Client: The target is a DNA-binding XRE family transcriptional regulator from Microbacteriaceae.

Target sequence: MTAQAADAARILGQQIRLARHANRMTAARLAELVDVSPRVITLIERGDPAVSLGNVLNAATHAGVPLFDITDPKTLSRMRQQGEQALTLVPSNVRNRRERELDGDF

Starting antibody Fv, each chain numbered sequentially: VH: EVQLVQSGAEVKKPGSSVKVSCKASGGTFSDNVGSWVRQAPGQGLEWMGVIDPYKGTTNYAQKFQGRVTITADESTSTAYMELSSLRSEDTAVYYCARSITTDDAFLSWGQGTLVTVSS VL: NFMLTQPHSVSESPGKTVTISCTRSSGSIDNDLIQWYQQRPGSAPTTVIYDDIERFSGVPDRFSGSIDSSSNSASLTISGLKTEDEADYYCQSYDYSLKVWVFGGGTKLTVL

The two are predicted to dock like this:
């Protein structure tokens, strides 16, 4: 794991703990919301890389930590939809223009 | 850097009550939960209970249920522990300790208050 | 409801390393976090280790915490022992079912 990735995991964990504390939320309460044990919450807040990404993201959202600097669910959904549109682009190995119009959303 | 300052030593007779104060300085007690822990002479630490002033809730160890009352006064940043029906085995140093929430580690401790129960 | 068992005392020479154990009586040590507190003679406790392994602010890195799932225990390890490390040490954990804090019985560390 790179030093930068390790720092990023620790920073996100710190943000989750700080946000949980700012909301006066116990580790047990956040664990209930994420459907994990309180120990898993502490592993998340420590930046442990063995914790599943889903659990980390759920903890962040329930604690109110902005993901990609976004807290509004509608804005985050629009960003996802824009990404889905970008992923419909096919690398340039020859496709005709008519196929590209039909595939324009890939 | 919240400092916890407790009230002075007390001498009490069996059957009476004692009320120990714990004042937070350099911050407010309302932003923190307060636990109370006692230590009899030559003995270990024993958790008594906790108050969360934000939620307005208390929880007590079963051993002290019915005899202990923990309260907080947000306006003075002070928590109180009252122990009633005192007996000689209640002779101990009583500590307050603060944490951010009820299941987070203790971050700071008061200096302790000696309560002596003697006839 | 679980208990945390510590040795009554340990001793070691300055400059050496000591390990203080904290064994959980029932349920897994992995279920709940372990804290360590230092109490010097005549003083209030101070926090040394929290959340199993994290050093509290100002605590030297020669203090470390660890968990051993196979022996169902936590340990506080102090390397490079100094005479000022002579104190009582307590482990602690939260019982989430009863919503209470549980302390170990304490260990007196003597530095000879």
């Amino acid at each position: 794991m790179t030093a930068q990735a390790a720092d990023a995991a620790r920073i996100l964990g710190q943000q989750i703990r700080l946000a949980r504390h700012a909301n006066r939320m116990t580790a047990a309460r956040l664990a209930e919301l994420v459907d994990v044990s309180p120990r898993v919450i502490t592993l998340i807040e420590r930046g442990d890389p063995a914790v599943s990404l889903g659990n980390v993201l759920n903890a962040a959202t329930h604690a109110g930590v902005p993901l990609f600097d976004i807290t509004d669910p509608k804005t985050l959904s629009r960003m996802r939809q824009q990404g889905e549109q970008a992923l419909t682009l096919v690398p340039s190995n020859v496709r005709n223009r008519r196929e590209r119009e039909l595939d324009g959303d890939f | 850097e919240v400092q916890l300052v407790q009230s002075g030593a007390e001498v009490k007779k069996p059957g009476s009550s004692v009320k120990v104060s714990c004042k937070a300085s350099g911050g407010t007690f309302s932003d923190n939960v307060g636990s109370w822990v006692r230590q009899a002479p030559g003995q270990g630490l024993e958790w008594m209970g906790v108050i969360d002033p934000y939620k307005g809730t208390t929880n007590y160890a079963q051993k002290f249920q019915g005899r202990v009352t923990i309260t907080a006064d947000e306006s003075t940043s002070t928590a109180y522990m009252e122990l009633s029906s005192l007996r000689s085995e209640d002779t101990a140093v009583y500590y307050c300790a603060r944490s951010i929430t009820t299941d987070d580690a203790f971050l700071s401790w008061g200096q302790g208050t000696l309560v002596t129960v003697s006839s | 409801n679980f208990m945390l068992t510590q040795p009554h005392s340990v001793s070691e020479s300055p400059g050496k390393t000591v390990t203080i154990s904290c064994t959980r009586s029932s349920g897994s040590i992995d279920n709940d976090l372990i804290q360590w507190y230092q109490q010097r003679p005549g003083s209030a406790p101070t926090t040394v280790i929290y959340d199993d392994i994290e050093r509290f602010s100002g605590v030297p890195d020669r203090f470390s915490g660890s968990i051993d799932s196979s022996s169902n225990s936590a340990s506080l390890t102090i390397s490079g022992l100094k005479t000022e490390d002579e104190a009582d040490y307590y482990c602690q954990s939260y019982d989430y079912s009863l919503k209470v804090w549980v302390f170990g019985g304490g260990t007196k560390l003597t530095v000879l």

Consultant: All structures and binding effects here are inferred by computation rather than observed.

Client: The first trial is heavy D103V. The aspartate rests against target T26 and A27 and hydrogen-bonds to the backbone of A27 and A28. How does valine compare?

Consultant: It ranks far worse, so the starting design remains the parent. No reliable pose emerges, but valine cannot make those side-chain hydrogen bonds, which probably explains the drop.

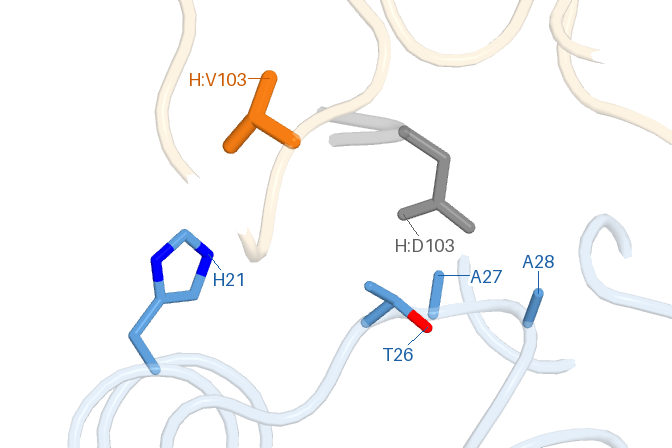
Heavy D103V beside target H21, T26, A27 and A28, with the old side chain gray, the new one orange and target residues blue. Throughout, dashed lines are the polar contacts of just the one model drawn; the text goes by what most predictions agree on, which may be fewer bonds.

Client: What about light D30W, N31D and D32S? Light D30 bonds through its backbone to target R39, N31 grazes that arginine, and D32 has no stable contact.

Consultant: The calculation favors this set, which becomes the parent. Light W30 keeps the backbone bond and lies against target R39, while light S32 adds another backbone bond to it. Light D31 makes no lasting contact. Fuller engagement of the arginine may help, though no substitution earns individual credit.

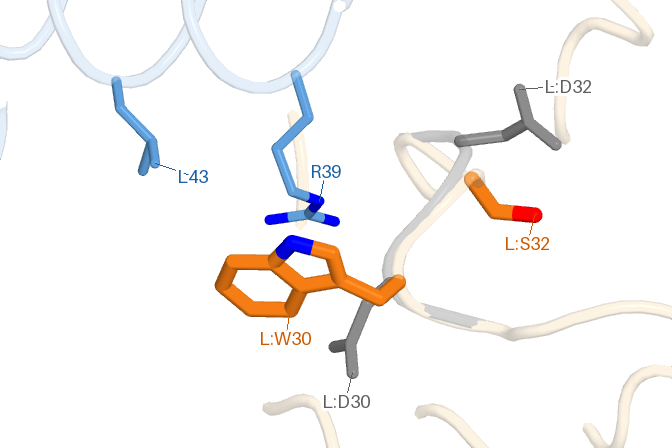
Light D30W and D32S near target R39 and L43.

Client: Next come heavy S30E and T102W with light W30K. Heavy S30's backbone bonds to target R24, heavy T102 brushes target T26, and light W30 holds target R39.

Consultant: The result is far inferior by the score. The pose shifts, and light K30 meets target L43, R46 and D48. Heavy W102 leans on target T26, but heavy E30 and K55 lack the earlier bonds to target R24. The new contacts apparently fail to offset the rearrangement.

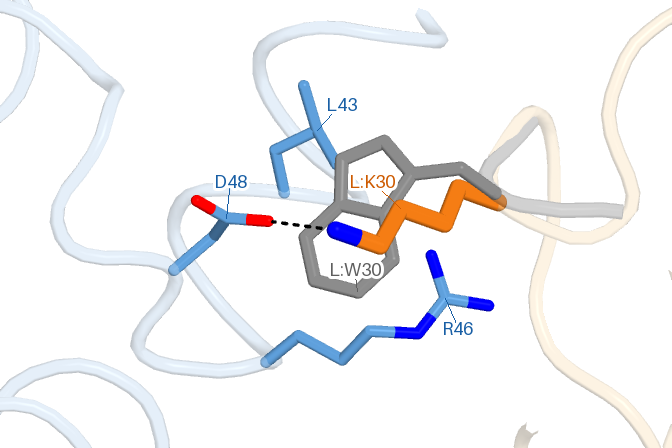
Light W30K with target L43, R46 and D48, the old binder overlaid on the new pose.

Client: And heavy S30R and I100L with light W30D? The outgoing residues contact target R24, H21 and R39, respectively.

Consultant: That ranks worse. Heavy L100 still touches target H21, and light D30 forms a salt bridge with target R39. However, backbone hydrogen bonds disappear at heavy position 30 and light S32, and packing thins elsewhere, which may outweigh the added charge pair.

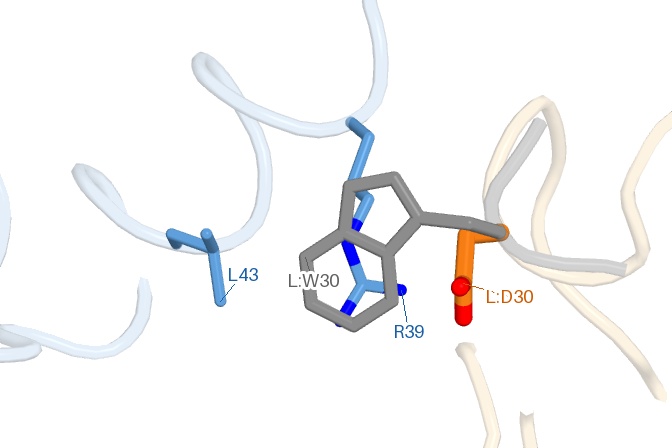
Light W30D beside target R39 and L43.

Client: Suppose heavy S30I and I100N accompany light Y96D. The heavy positions meet target R24 and H21, while the tyrosine covers target A28 and P38.

Consultant: The calculation strongly disfavors them and gives no dependable pose. Replacing isoleucine and tyrosine with small polar side chains plausibly removes useful packing, but their effects cannot be separated.

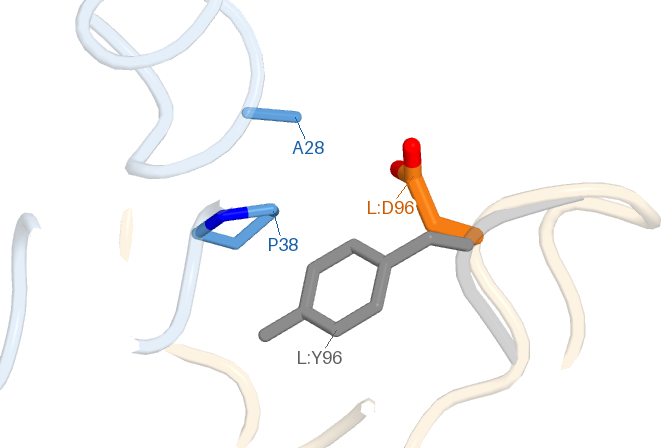
Light Y96D with target A28 and P38, the variant overlaid on the parent's pose.

Client: How about light W30D, L33I and D51E? Light W30 contacts target R39, and light L33 touches target T42. Light D51 pairs with target R17 and also meets T42 and R46.

Consultant: The ranking is about level, so the parent stays. Light E51 preserves the aspartate's contacts, light I33 moves onto target P38 and R39, and light D30 only skims that arginine. Either acid seems workable opposite target R17.

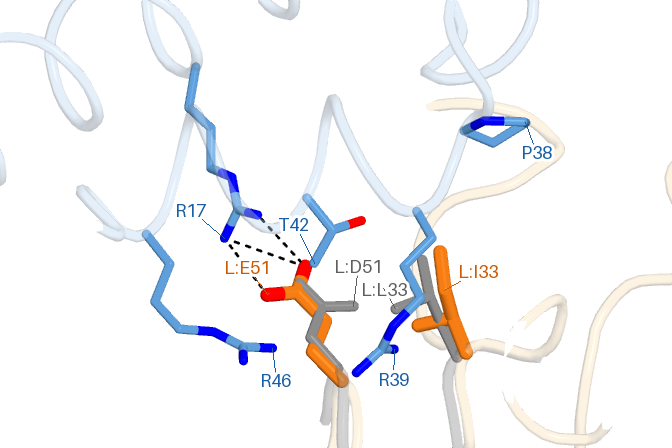
Light D51E and L33I among target R17, P38, R39, T42 and R46.

Client: Consider heavy Y54I, I100L and T101V. The tyrosine lies against target R24, the isoleucine against target H21, and the threonine against target M25 and T26 in the starting model.

Consultant: This trial ranks far worse, with no trustworthy pose to explain why. Losing the threonine hydroxyl or reshaping the packing in heavy CDR3 could contribute.

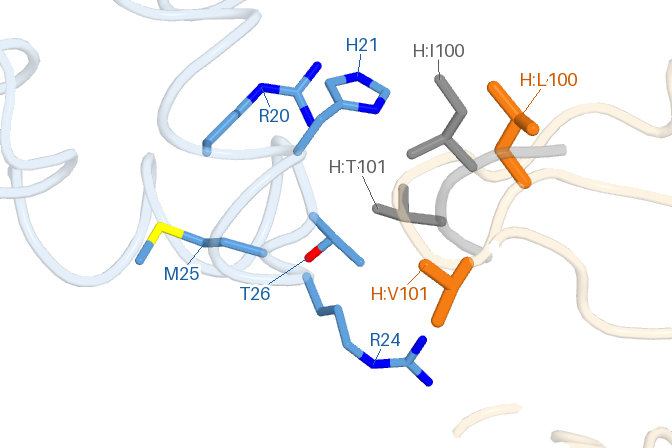
Heavy T101V and I100L near target R20, H21, R24, M25 and T26.

Client: What does light L33V do alone? The leucine, in CDR1, sits against target T42.

Consultant: It is superior by the score and is carried forward. Light V33 touches both target R39 and T42, and light I29 gains a backbone bond to that arginine. Target R46 switches its salt bridge from light E54 to light D52. The shorter side chain may let the loop settle more snugly against the helix.

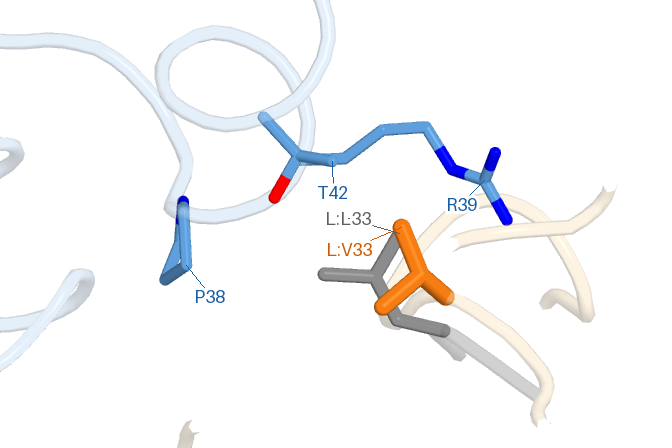
Light L33V beside target P38, R39 and T42.

Client: Now take heavy S30R and D103G with light V33F. Heavy S30 bonds to target R24, heavy D103 to the backbone of target A27 and A28, and light V33 meets target R39 and T42.

Consultant: These are strongly disfavored by the calculation, and the binder's placement is uncertain. Glycine, like valine earlier, removes the carboxylate that caps the start of a target helix. Phenylalanine may also crowd the light-chain contact.

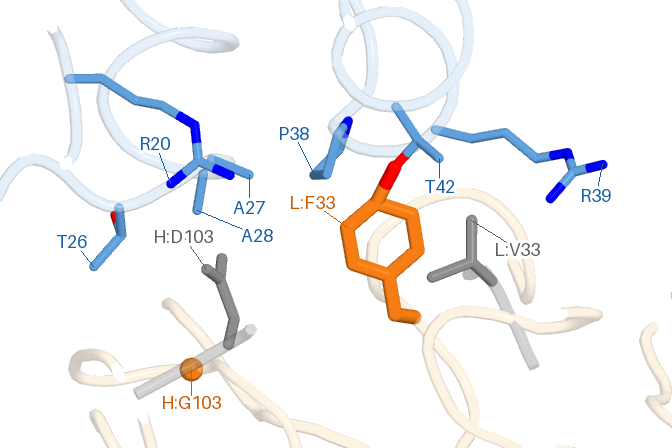
Light V33F and heavy D103G with target T26, A27, A28, P38, R39 and T42.

Client: What of heavy I100T with light D52Y and I53D? Heavy I100 touches target H21, light D52 bridges target R39 and R46, and light I53 rests on the latter.

Consultant: The variant is far inferior by the score. Heavy T100 still meets target H21 and light D53 pairs with target R46, but light Y52 merely grazes target T42. The aspartate's salt bridges vanish, along with light CDR1's backbone bonds to target R39, a likely source of the penalty.

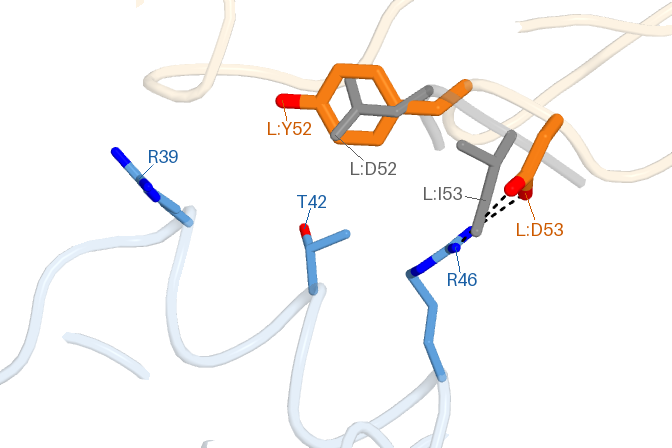
Light D52Y and I53D near target R39, T42 and R46.

Client: And light W30R by itself? The tryptophan lies along target R39 and bonds to it through the backbone.

Consultant: It ranks about the same, and the parent is kept. Light R30 still lies against target R39 despite their like charges, while neighboring backbone bonds are lost. The contacts do not explain this tolerance, but tryptophan appears dispensable.

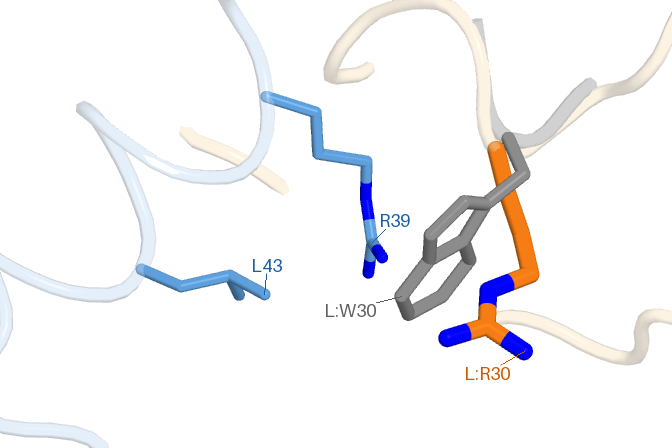
Light W30R beside target R39 and L43.

Client: How does heavy D104Q fare? This CDR3 aspartate makes a salt bridge with target R20, and both touches and hydrogen-bonds to target H21.

Consultant: It ranks far worse. Heavy Q104 offers only a hydrogen bond to target R20 and loses the histidine contacts. As a lone substitution, it suggests that this site needs a short, negatively charged side chain.

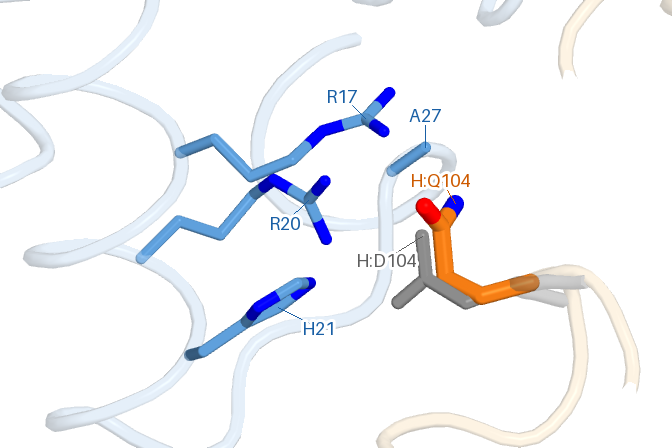
Heavy D104Q among target R17, R20, H21 and A27.

Client: Next are heavy Y54S with light I29Y and W30H. Heavy Y54 rests on target R24, while both light residues make backbone bonds to target R39, which the tryptophan also covers.

Consultant: The calculation favors this combination, making it the parent. Heavy S54 hydrogen-bonds to target R24, which also gains a salt bridge from heavy D52 and backbone bonds from heavy D31 and I100, while losing heavy S30's bond and D31's salt bridge. Light Y29 and H30 make little or no contact. Reorganization around target R24 may explain the gain, though no substitution is isolated.

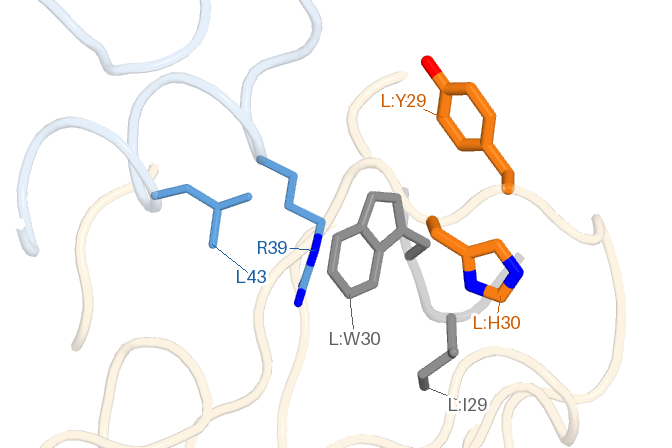
Light W30H and I29Y near target R39 and L43.

Client: What happens with heavy S54D and D104W plus light D31N? Heavy S54 bonds to target R24, and heavy D104 holds target R20 and H21. Light D31 now touches target S37 and shares a backbone-to-backbone bond with target R39.

Consultant: The set is far inferior by the score and yields no convincing pose. A bulky, neutral tryptophan cannot replace the salt bridge to target R20, although the other substitutions may contribute.

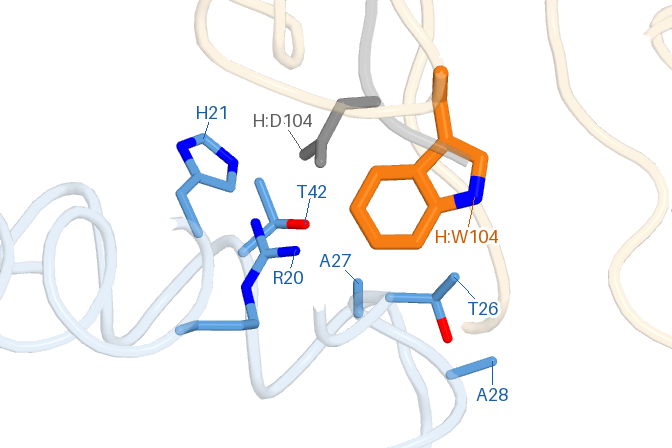
Heavy D104W with target R20, H21 and nearby residues, the variant overlaid on the parent's pose.

Client: How about heavy S30V with light S32G and I53L? Heavy S30 now only brushes target R24, light S32's backbone bonds to target R39, and light I53 leans on target R46.

Consultant: The calculation has no clear preference, so the parent stands. Each replacement keeps the same contacts, presumably because glycine still supplies the backbone bond and leucine offers similar nonpolar bulk.

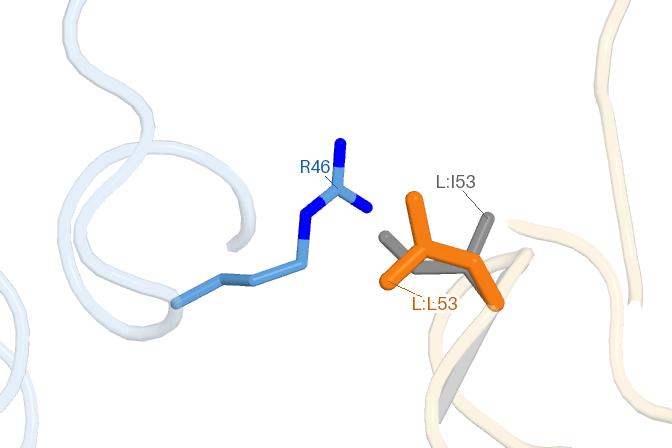
Light I53L beside target R46.

Client: And heavy S54T and D104N with light Y96N? The serine bonds to target R24, the aspartate to target R20 and H21, and the tyrosine covers target A28 and P38.

Consultant: They rank far worse, without a well-defined pose. Asparagine resembles aspartate but lacks its charge, and it cannot match tyrosine's broad surface. Either loss could matter.

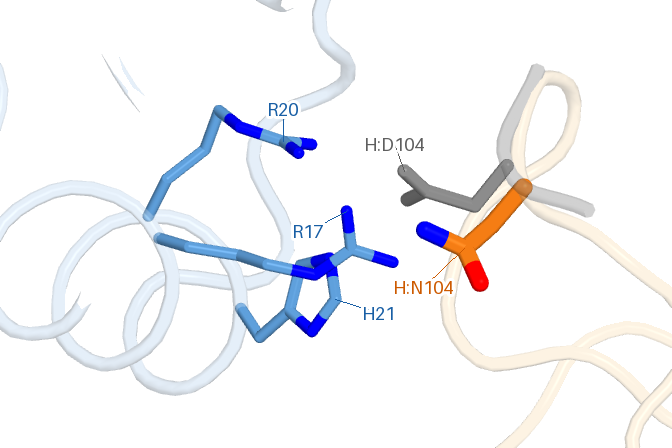
Heavy D104N near target R17, R20 and H21.

Client: Which design is best overall?

Consultant: The one carrying heavy Y54S and light I29Y, D30H, N31D, D32S and L33V. It ranks far better than the start, and its interface is confidently predicted.

Its sequence: VH: EVQLVQSGAEVKKPGSSVKVSCKASGGTFSDNVGSWVRQAPGQGLEWMGVIDPSKGTTNYAQKFQGRVTITADESTSTAYMELSSLRSEDTAVYYCARSITTDDAFLSWGQGTLVTVSS VL: NFMLTQPHSVSESPGKTVTISCTRSSGSYHDSVIQWYQQRPGSAPTTVIYDDIERFSGVPDRFSGSIDSSSNSASLTISGLKTEDEADYYCQSYDYSLKVWVFGGGTKLTVL

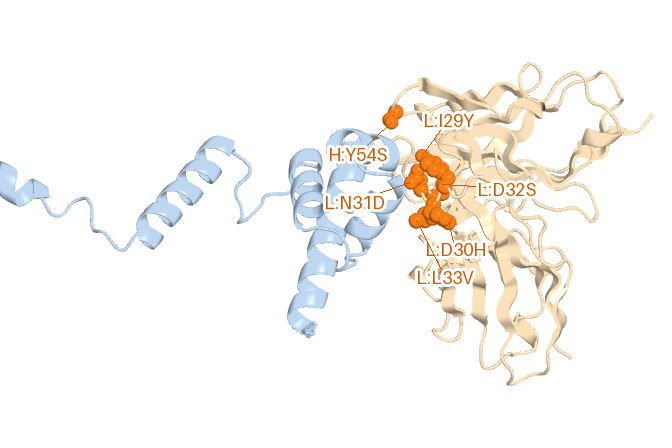
The whole final complex, with the target pale blue, the binder pale orange and side chains that differ from the start as orange spheres.

Client: So what does this target want from a binder?

Consultant: The predictions favor well-placed acids facing its arginines. The clearest cases are heavy D104, against target R20 and H21, and a differently employed acid, heavy D103, capping the backbone at target A27 and A28. Heavy D52 pairs with target R24, light D51 with target R17, light D52 with target R39 and R46, and light E54 with target R10.

Around these, they favor compact valine at light 33 and, on weaker evidence, isoleucine at heavy 100, threonine at heavy 101, serine at heavy 54, an aliphatic residue at light 53 and tyrosine at light 96. Light CDR1 holds target R39 mainly through its backbone, with room for varied side chains at light 30. The changes to avoid are removing the heavy CDR3 aspartates and, less certainly, replacing light D52 or trading the packing residues at heavy 100 and light 96 for small polar ones.